Substitutions in a minibinder against a YqcC family protein

The target, a YqcC family protein from Alteromonas, has this sequence: MYDEILPLLDSLEAQMKHRGLWSNKRPSAAALASTEPFACDSLSFNQWLQFIFIPRFKALILNHRPLPATIAISPAAQVWLADEVAIQKVLTEIDQTVAANASGNIGND

The starting design is a minibinder of 87 residues: MSKEFRERAEKLGKEAEGGNKKELKKIMVSLIKMLAEKIKETKDPERKEKLKRLMRKLLYVRILGEDESAESYRELIKEVVKELLKQ

In silico complex, binder last:
């Protein structure tokens, strides 16, 4: 599972950079902390992918921690990234890979 | 809004009242999908933005909210269901 997800996260980053959706400017500490766990009020969807989702999943993988067993990033990408077919495809693969490996996960998800 | 959509939102709200965290997480995924459908058909920009904000809250809780209480999950689910049931 981890060896399947990590390349998908790298592909997501590469695709976001290719499409000009990767920011060189980090959000303020207030924006990142203002509504934990609901930082959605202060971040765009692209910022959330770049500064929250990708780093969180990479950290979980590197520390051998369980990944969430059910996520639905692809429906959100259809809303915010409707014109980004390649990015939507990568996010769908992440959703599917996480769901396919959930039966073996012993942690609470 | 269709009768089937309304009944599903109401059913998910009821299921959340008695669900454990695993069941609540599945309800959150279902609600993310329902919000995506509702957003596509919503024309009012203010309502559309409110629906988008709720979808992101669900996503963030699914990714970051592992330590949140079941009651915190239920409160968010209740807020989403209430909004989905509005005309």
């Amino acid at each position: 599972m981890y060896d399947e997800i990590l390349p998908l996260l790298d592909s997501l980053e590469a695709q976001m950079k290719h499409r000009g959706l990767w920011s060189n400017k980090r959000p303020s500490a207030a924006a990142l902390a203002s509504t934990e766990p609901f930082a959605c009020d202060s971040l765009s969807f692209n910022q959330w992918l770049q500064f929250i989702f990708i780093p969180r999943f990479k950290a979980l993988i590197l520390n051998h921690r369980p990944l969430p067993a059910t996520i639905a990033i692809s429906p959100a990408a259809q809303v915010w990234l409707a014109d980004e077919v390649a990015i939507q495809k990568v996010l769908t693969e992440i959703d599917q890979t996480v769901a396919a490996n959930a039966s073996g996960n012993i942690g609470n998800d | 809004m269709s009768k089937e959509f309304r009944e599903r939102a109401e059913k998910l709200g009821k299921e959340a009242e008695g669900g454990n965290k695993k069941e609540l997480k599945k309800i959150m995924v279902s609600l993310i999908k329902m919000l995506a459908e509702k957003i596509k058909e919503t024309k009012d920009p203010e309502r559309k933005e409110k629906l988008k904000r709720l979808m992101r809250k669900l996503l963030y809780v699914r990714i970051l909210g592992e330590d949140e209480s079941a009651e915190s999950y239920r409160e968010l689910i209740k807020e989403v269901v209430k909004e989905l049931l509005k005309q």

The site is largely hydrophobic. The target's helices supply Trp48, Phe53, Phe57, Val79 and Trp80, along with the charged Arg56, while loops around Cys40 and Thr70 offer backbone groups for hydrogen bonding. The binder meets this surface mainly with its second and third helices.

All structures and changes in binding described here are a computational model's predictions, not observations. Each candidate is compared with the parent, the best design so far, and replaces it only by ranking higher. Substituted residues always belong to the binder.

The first candidate has valine in place of Arg53, and it is predicted to be neutral. Arginine forms a salt bridge with the target's Asp41, which valine scarcely reaches. That charge pair therefore seems dispensable.

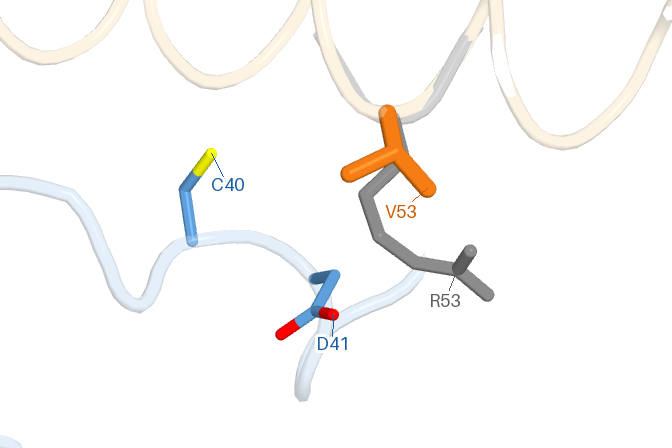
Valine in place of Arg53 near the target's Cys40 and Asp41, with the old side chain gray, the new one orange and target residues blue. The close-ups each come from a single predicted structure, whose polar contacts are dashed; the text follows the consensus of the predictions, so the two can differ.

With lysine in place of Arg56 and alanine in place of Leu59, the design ranks lower. In the parent, the arginine hydrogen-bonds to the target's backbone at Cys40 and Leu43, and the leucine rests against the target's Trp48 and Ile73. Alanine may leave a cavity, but the candidate's pose is too uncertain to assign blame.

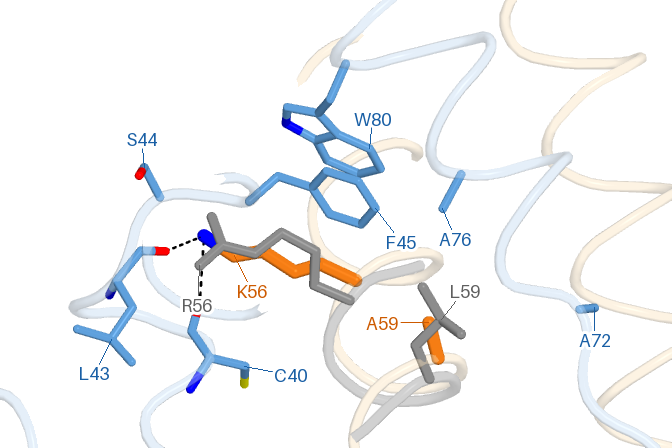
Lysine at 56 and alanine at 59, with the target's Cys40, Leu43, Phe45 and Trp80.

Leucine in place of Lys57, together with isoleucine in place of Leu64, leaves the ranking level. Position 57 trades the target's Cys40 for Pro37 and Phe38. Isoleucine meets the target's Ile52 and Arg56 just as leucine does, as might be expected of an isomer.

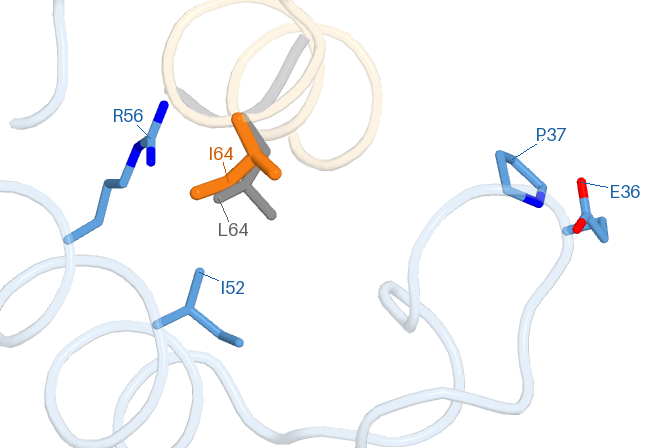
Isoleucine in place of Leu64, with the target's Ile52 and Arg56.

Valine in place of Ile39 is predicted to be neutral. Both side chains lie against the target's Val79, so the extra carbon of isoleucine appears unnecessary.

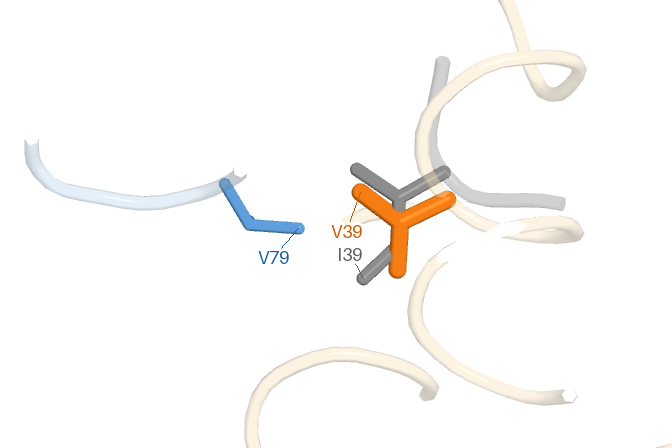
Valine in place of Ile39, beside the target's Val79.

The next candidate carries tryptophan in place of Lys33, glutamine in place of Lys40, lysine in place of Leu59 and valine in place of Ile63. It ranks far lower and yields no reliable pose. The parent's Lys40 hydrogen-bonds to the target's Gln78, while Leu59 and Ile63 cover the target's Trp48 and nearby hydrophobic residues. Burying a charge at 59 is a plausible cost, though the other substitutions may contribute.

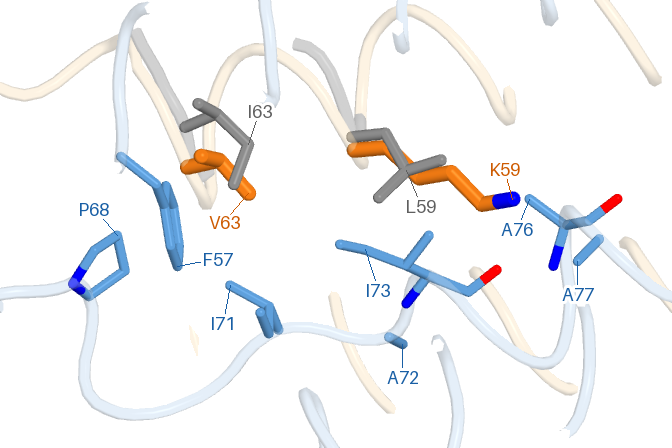
Valine at 63 and lysine at 59, overlaid on the parent's pose near the target's Phe57, Ile71 and Ile73.

Combining threonine in place of Val29, tryptophan in place of Met55, leucine in place of Tyr60 and glutamate in place of Val61 is predicted to be strongly deleterious. Again the model cannot place the binder with confidence. The parent's Met55 fits against the target's Ala76, Val79 and Trp80, where a rigid tryptophan might be too bulky. Leucine also removes the ring that lies against the target's Cys40 and Trp48.

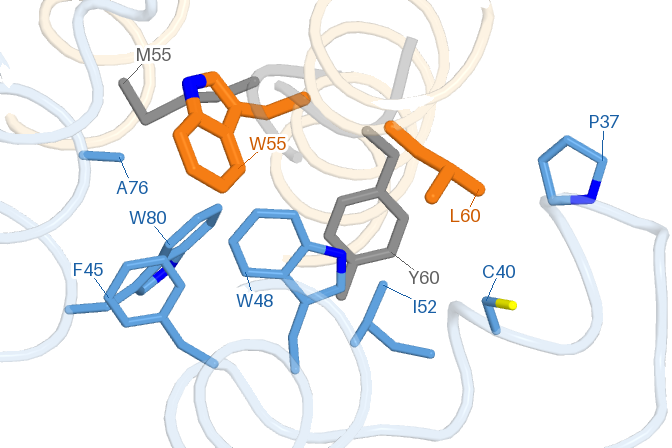
Leucine at 60 and tryptophan at 55, with the target's Cys40, Trp48, Ala76 and Trp80.

A candidate with phenylalanine in place of Ile63 and arginine in place of Leu76 ranks alongside the parent. The ring keeps isoleucine's contacts with the target's Trp48, Phe53 and Ile71 but loses Arg56 and Phe57, while the new arginine only grazes the target's Pro37. Extra bulk at 63 brings no evident advantage.

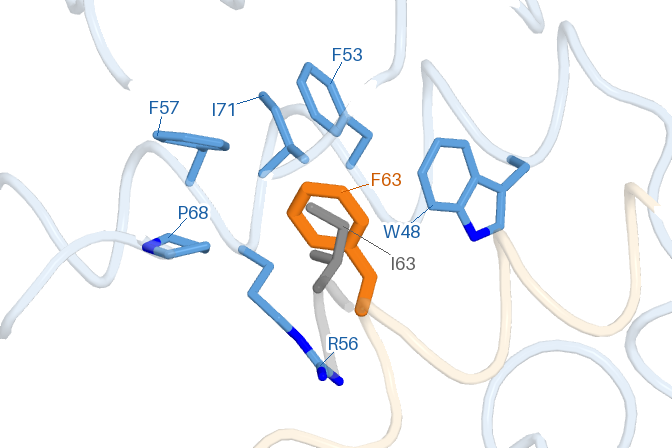
Phenylalanine in place of Ile63, among the target's Trp48, Phe53, Phe57 and Ile71.

Serine in place of Val29, glutamine in place of Ala36, isoleucine in place of Lys52 and glutamate in place of Arg62 together rank lower. The parent's Arg62 hydrogen-bonds to the target's Thr70 and pairs with its Asp109. Glutamate cannot donate such a bond and could repel the aspartate, but without a dependable pose this remains conjecture.

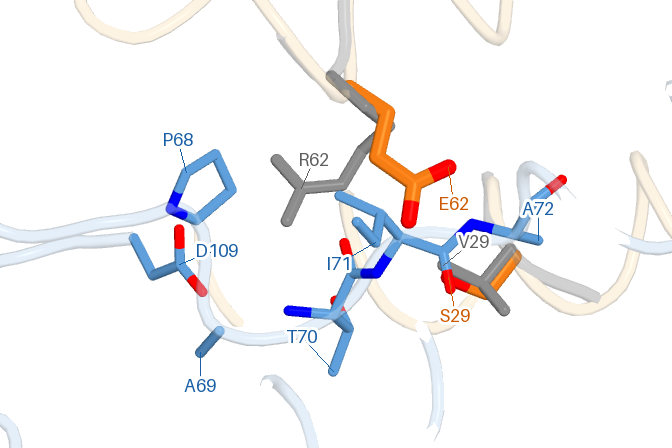
Glutamate at 62 and serine at 29, overlaid on the parent's pose near the target's Thr70 and Asp109.

With leucine in place of Arg56 and tyrosine in place of Glu68, the candidate ranks higher. Leucine gives up arginine's backbone hydrogen bonds and settles against the target's Phe45, Trp48 and Trp80, an aromatic cluster well suited to a nonpolar side chain. The binder's Arg53 takes over the bonds to the target's Cys40 and Leu43. Tyrosine loses glutamate's contact with the target's Pro37 and finds no stable partner, so leucine is the likelier contributor, though it is not tested alone. Both substitutions pass into the new parent.

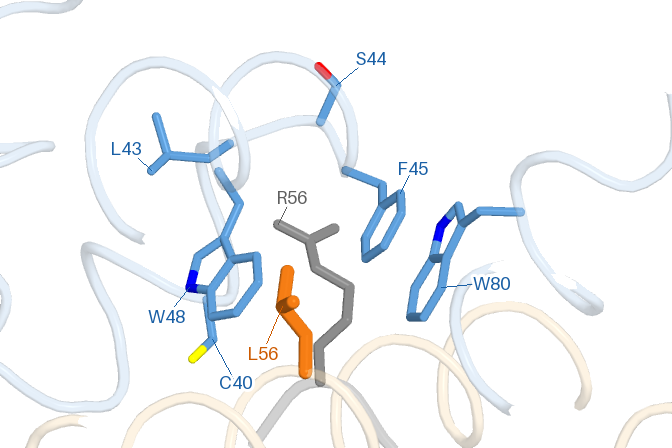
Leucine in place of Arg56, with the target's Cys40, Phe45, Trp48 and Trp80.

Glutamate in place of Arg53 is predicted to be neutral. The newly acquired bonds to the target's Cys40 and Leu43 disappear, while contacts elsewhere return, including the hydrogen bond from the binder's Lys40 to the target's Gln78. These shifts may offset each other, but as with valine, arginine seems optional here.

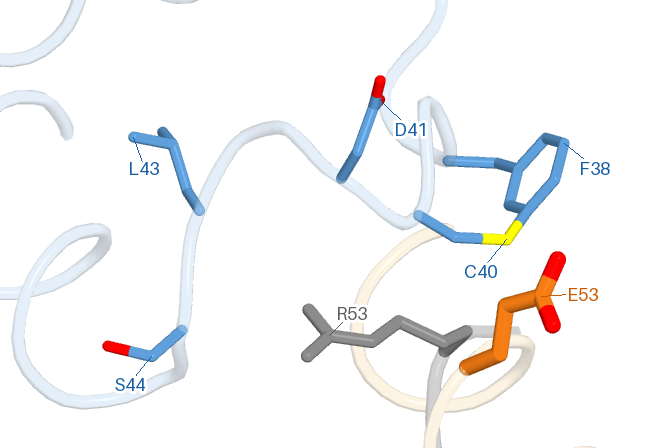
Glutamate in place of Arg53, near the target's Cys40, Asp41 and Leu43.

Phenylalanine in place of Leu64 is predicted to be beneficial. In this parent, leucine touches only the target's Arg56, whereas the ring also reaches Phe53, Phe57 and Leu60. It probably fills a hydrophobic patch that leucine and isoleucine leave uncovered. As the sole substitution, it earns the credit, and this candidate becomes the parent.

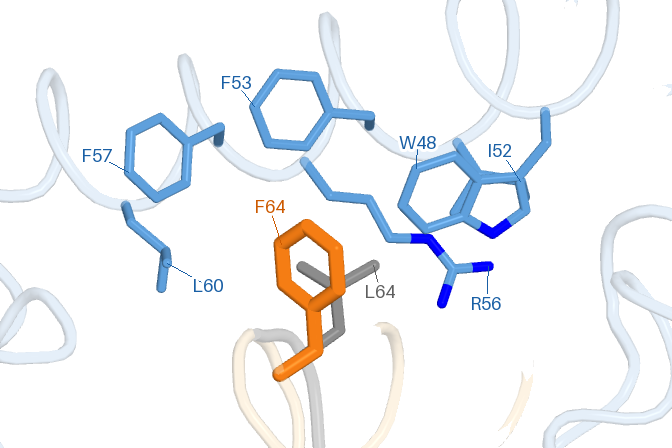
Phenylalanine in place of Leu64, with the target's Phe53, Arg56, Phe57 and Leu60.

Asparagine in place of Lys22, paired with methionine in place of Phe64, ranks lower. Lysine's contact with the target's Asp109 is marginal, so losing it probably matters little. Methionine retains only the target's Arg56, suggesting that a flexible hydrophobic chain does not replace the ring.

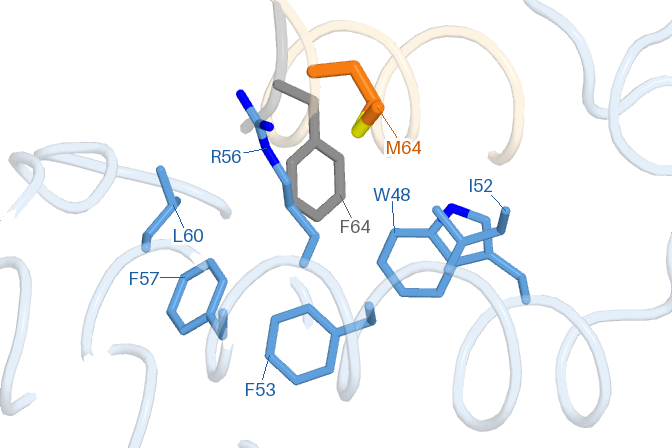
Methionine in place of Phe64, with the target's Phe53, Arg56, Phe57 and Leu60.

Another candidate has tyrosine in place of Lys22, leucine in place of Lys33, glutamate in place of Tyr60 and glutamine in place of Tyr68. The set is predicted to be neutral. The new residues at 22, 33 and 68 touch the target's Asp109, Pro75 and Phe38, respectively. Glutamate gives up tyrosine's hydrogen bond to the target's Arg56 and bonds instead to Trp48 and the backbone of Ala39 and Cys40. Position 60 can apparently do without a ring, and added contacts need not raise the ranking.

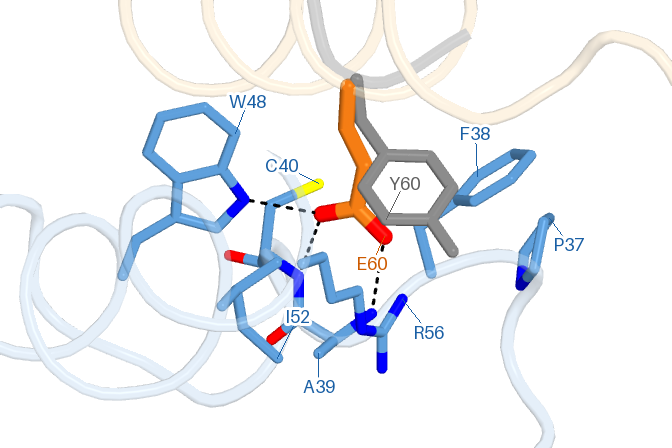
Glutamate in place of Tyr60, with the target's Ala39, Cys40, Trp48 and Arg56.

Arginine in place of Lys22 and leucine in place of Phe64 are together predicted to be deleterious. Arginine makes no lasting contact, and leucine again reaches only the target's Arg56. This reverses the earlier gain at 64 and strengthens the case for the ring.

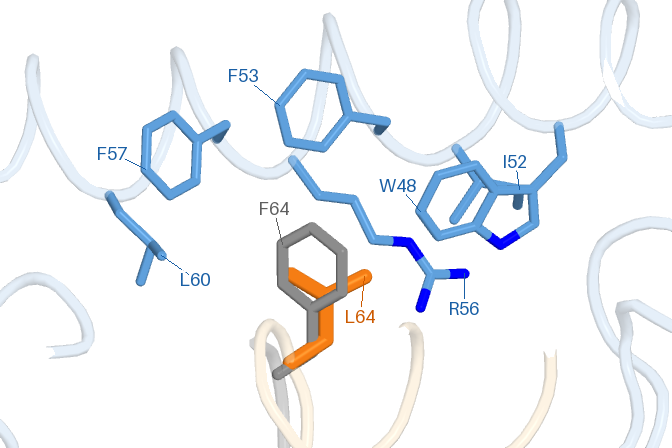
Leucine in place of Phe64, with the target's Phe53, Arg56, Phe57 and Leu60.

With arginine in place of Lys33, the ranking is essentially unchanged. Lysine brushes the target's Pro75, and arginine brushes both Pro75 and Ala72. Neither target residue offers a charged partner, which may explain the indifference.

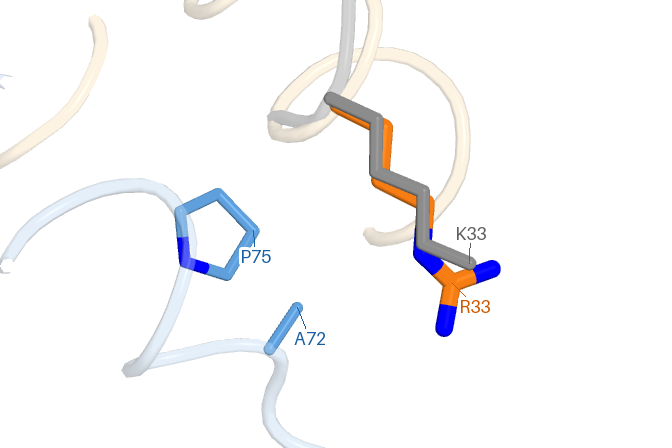
Arginine in place of Lys33, near the target's Ala72 and Pro75.

Valine in place of Ala36, arginine in place of Lys57, glutamine in place of Tyr60 and glutamine in place of Arg62 make a candidate that ranks higher. Valine closes on the target's Pro75 and Val79, which alanine hardly touches in the parent. Arginine goes beyond lysine's faint contact with the target's Cys40, lying against Phe38 and forming a salt bridge with Asp41.

Glutamine at 60 exchanges tyrosine's bond to the target's Arg56 for bonds to Trp48 and the Phe38 backbone, a role that suits an amide able to both donate and accept. Glutamine at 62 keeps the bond to the target's Thr70 backbone without the salt bridge to Asp109. No one substitution can be credited, and all four enter the new parent.

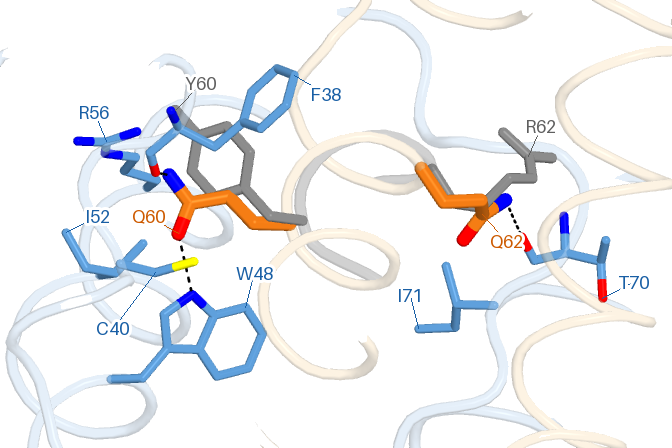
Glutamines in place of Tyr60 and Arg62, with the target's Phe38, Trp48 and Thr70.

Alanine in place of Val36 with glutamate in place of Lys52 is predicted to be neutral. Both positions lose the target's Val79, but alanine keeps Pro75 and glutamate adds a hydrogen bond to Trp80. Either that bond compensates, or valine contributes little to the preceding gain.

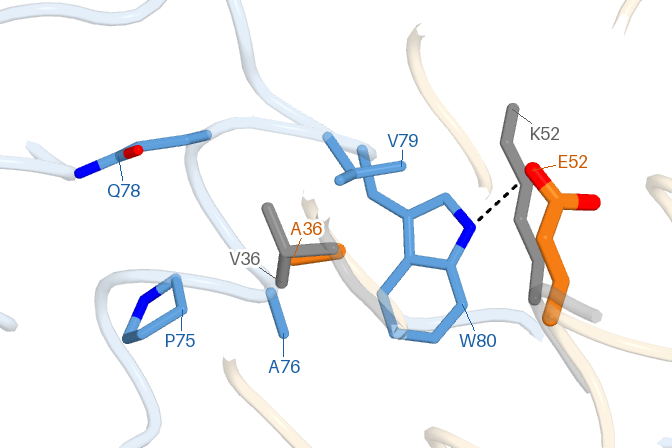
Alanine at 36 and glutamate at 52, with the target's Pro75, Val79 and Trp80.

A candidate bearing arginine in place of Leu56, histidine in place of Arg57, aspartate in place of Leu59 and methionine in place of Gln60 ranks much lower. Arginine recovers its bonds to the target's backbone but loses leucine's contacts with Trp48 and Trp80. Histidine drops the salt bridge to the target's Asp41, and methionine forfeits glutamine's hydrogen bonds. Aspartate loses the target's Trp48 and sets a charge against Ile73. Charges on this hydrophobic surface are a likely cost, though the effects cannot be separated.

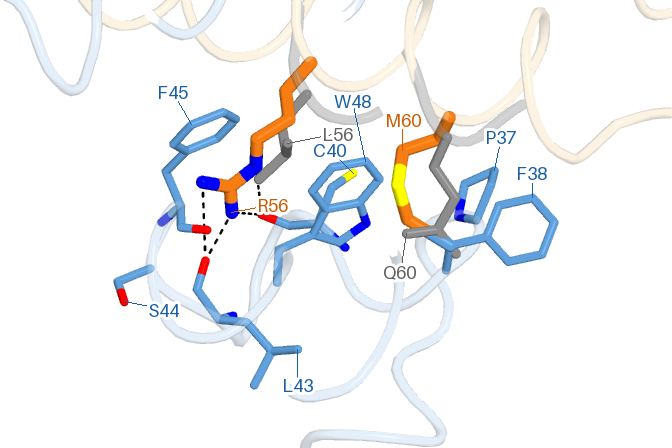
Arginine at 56 and methionine at 60, with the target's Phe38, Cys40, Phe45 and Trp48.

Arginine in place of Lys40, leucine in place of Met55, tyrosine in place of Arg57 and lysine in place of Gln60 leave the candidate level with the parent. The substitutions at 40 and 55 preserve the existing contacts. Tyrosine trades the salt bridge for packing and a backbone bond around the target's Thr35. Lysine bonds to the target's backbone at Leu32 and Ser34, despite approaching the like charge of the target's Arg56. This loop seems to accept several polar arrangements.

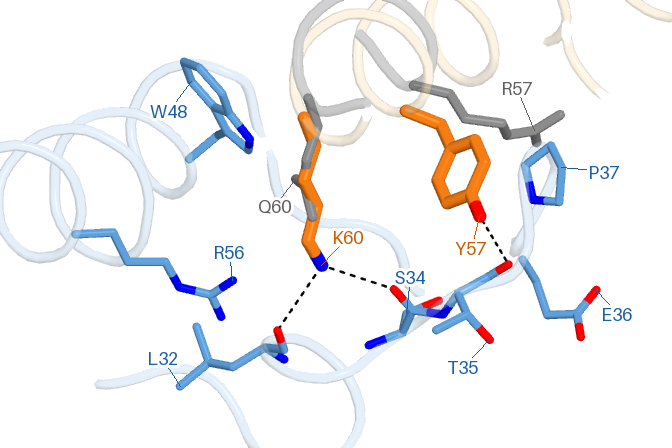
Lysine at 60 and tyrosine at 57, with the target's Leu32, Ser34, Thr35 and Arg56.

The best design overall carries Val36, Leu56, Arg57, Gln60, Gln62, Phe64 and Tyr68. It ranks far higher than the starting design, and its interface is modelled with confidence. Its sequence is: MSKEFRERAEKLGKEAEGGNKKELKKIMVSLIKMLVEKIKETKDPERKEKLKRLMLRLLQVQIFGEDYSAESYRELIKEVVKELLKQ

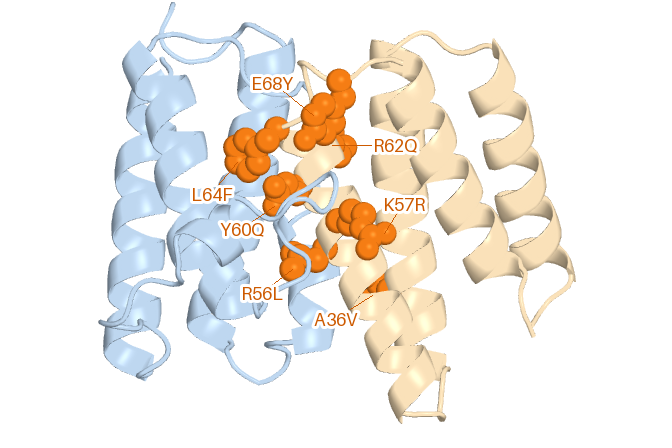
The final complex, with the target pale blue, the binder pale orange and side chains that differ from the start as orange spheres.

For this target, the predictions favor a hydrophobic face on the binder's third helix. The clearest preference is phenylalanine at 64, against the target's Phe53, Phe57 and Leu60. Leucine at 56 appears to suit the target's Phe45, Trp48 and Trp80, and leucine at 59 its Trp48 and Ile73. Methionine or leucine serves at 55, and isoleucine or phenylalanine at 63.

Around that core, the predictions favor side chains that can hydrogen-bond to the target's loops, such as glutamine at binder positions 60 and 62, although 60 also tolerates tyrosine, glutamate and lysine. Individual salt bridges seem optional, and binder positions 33 and 53 are permissive. The substitutions to avoid are leucine or methionine at 64 and, on the weaker evidence of combined changes, a small or charged residue at 59, a nonpolar chain at 60, tryptophan at 55 or glutamate at 62.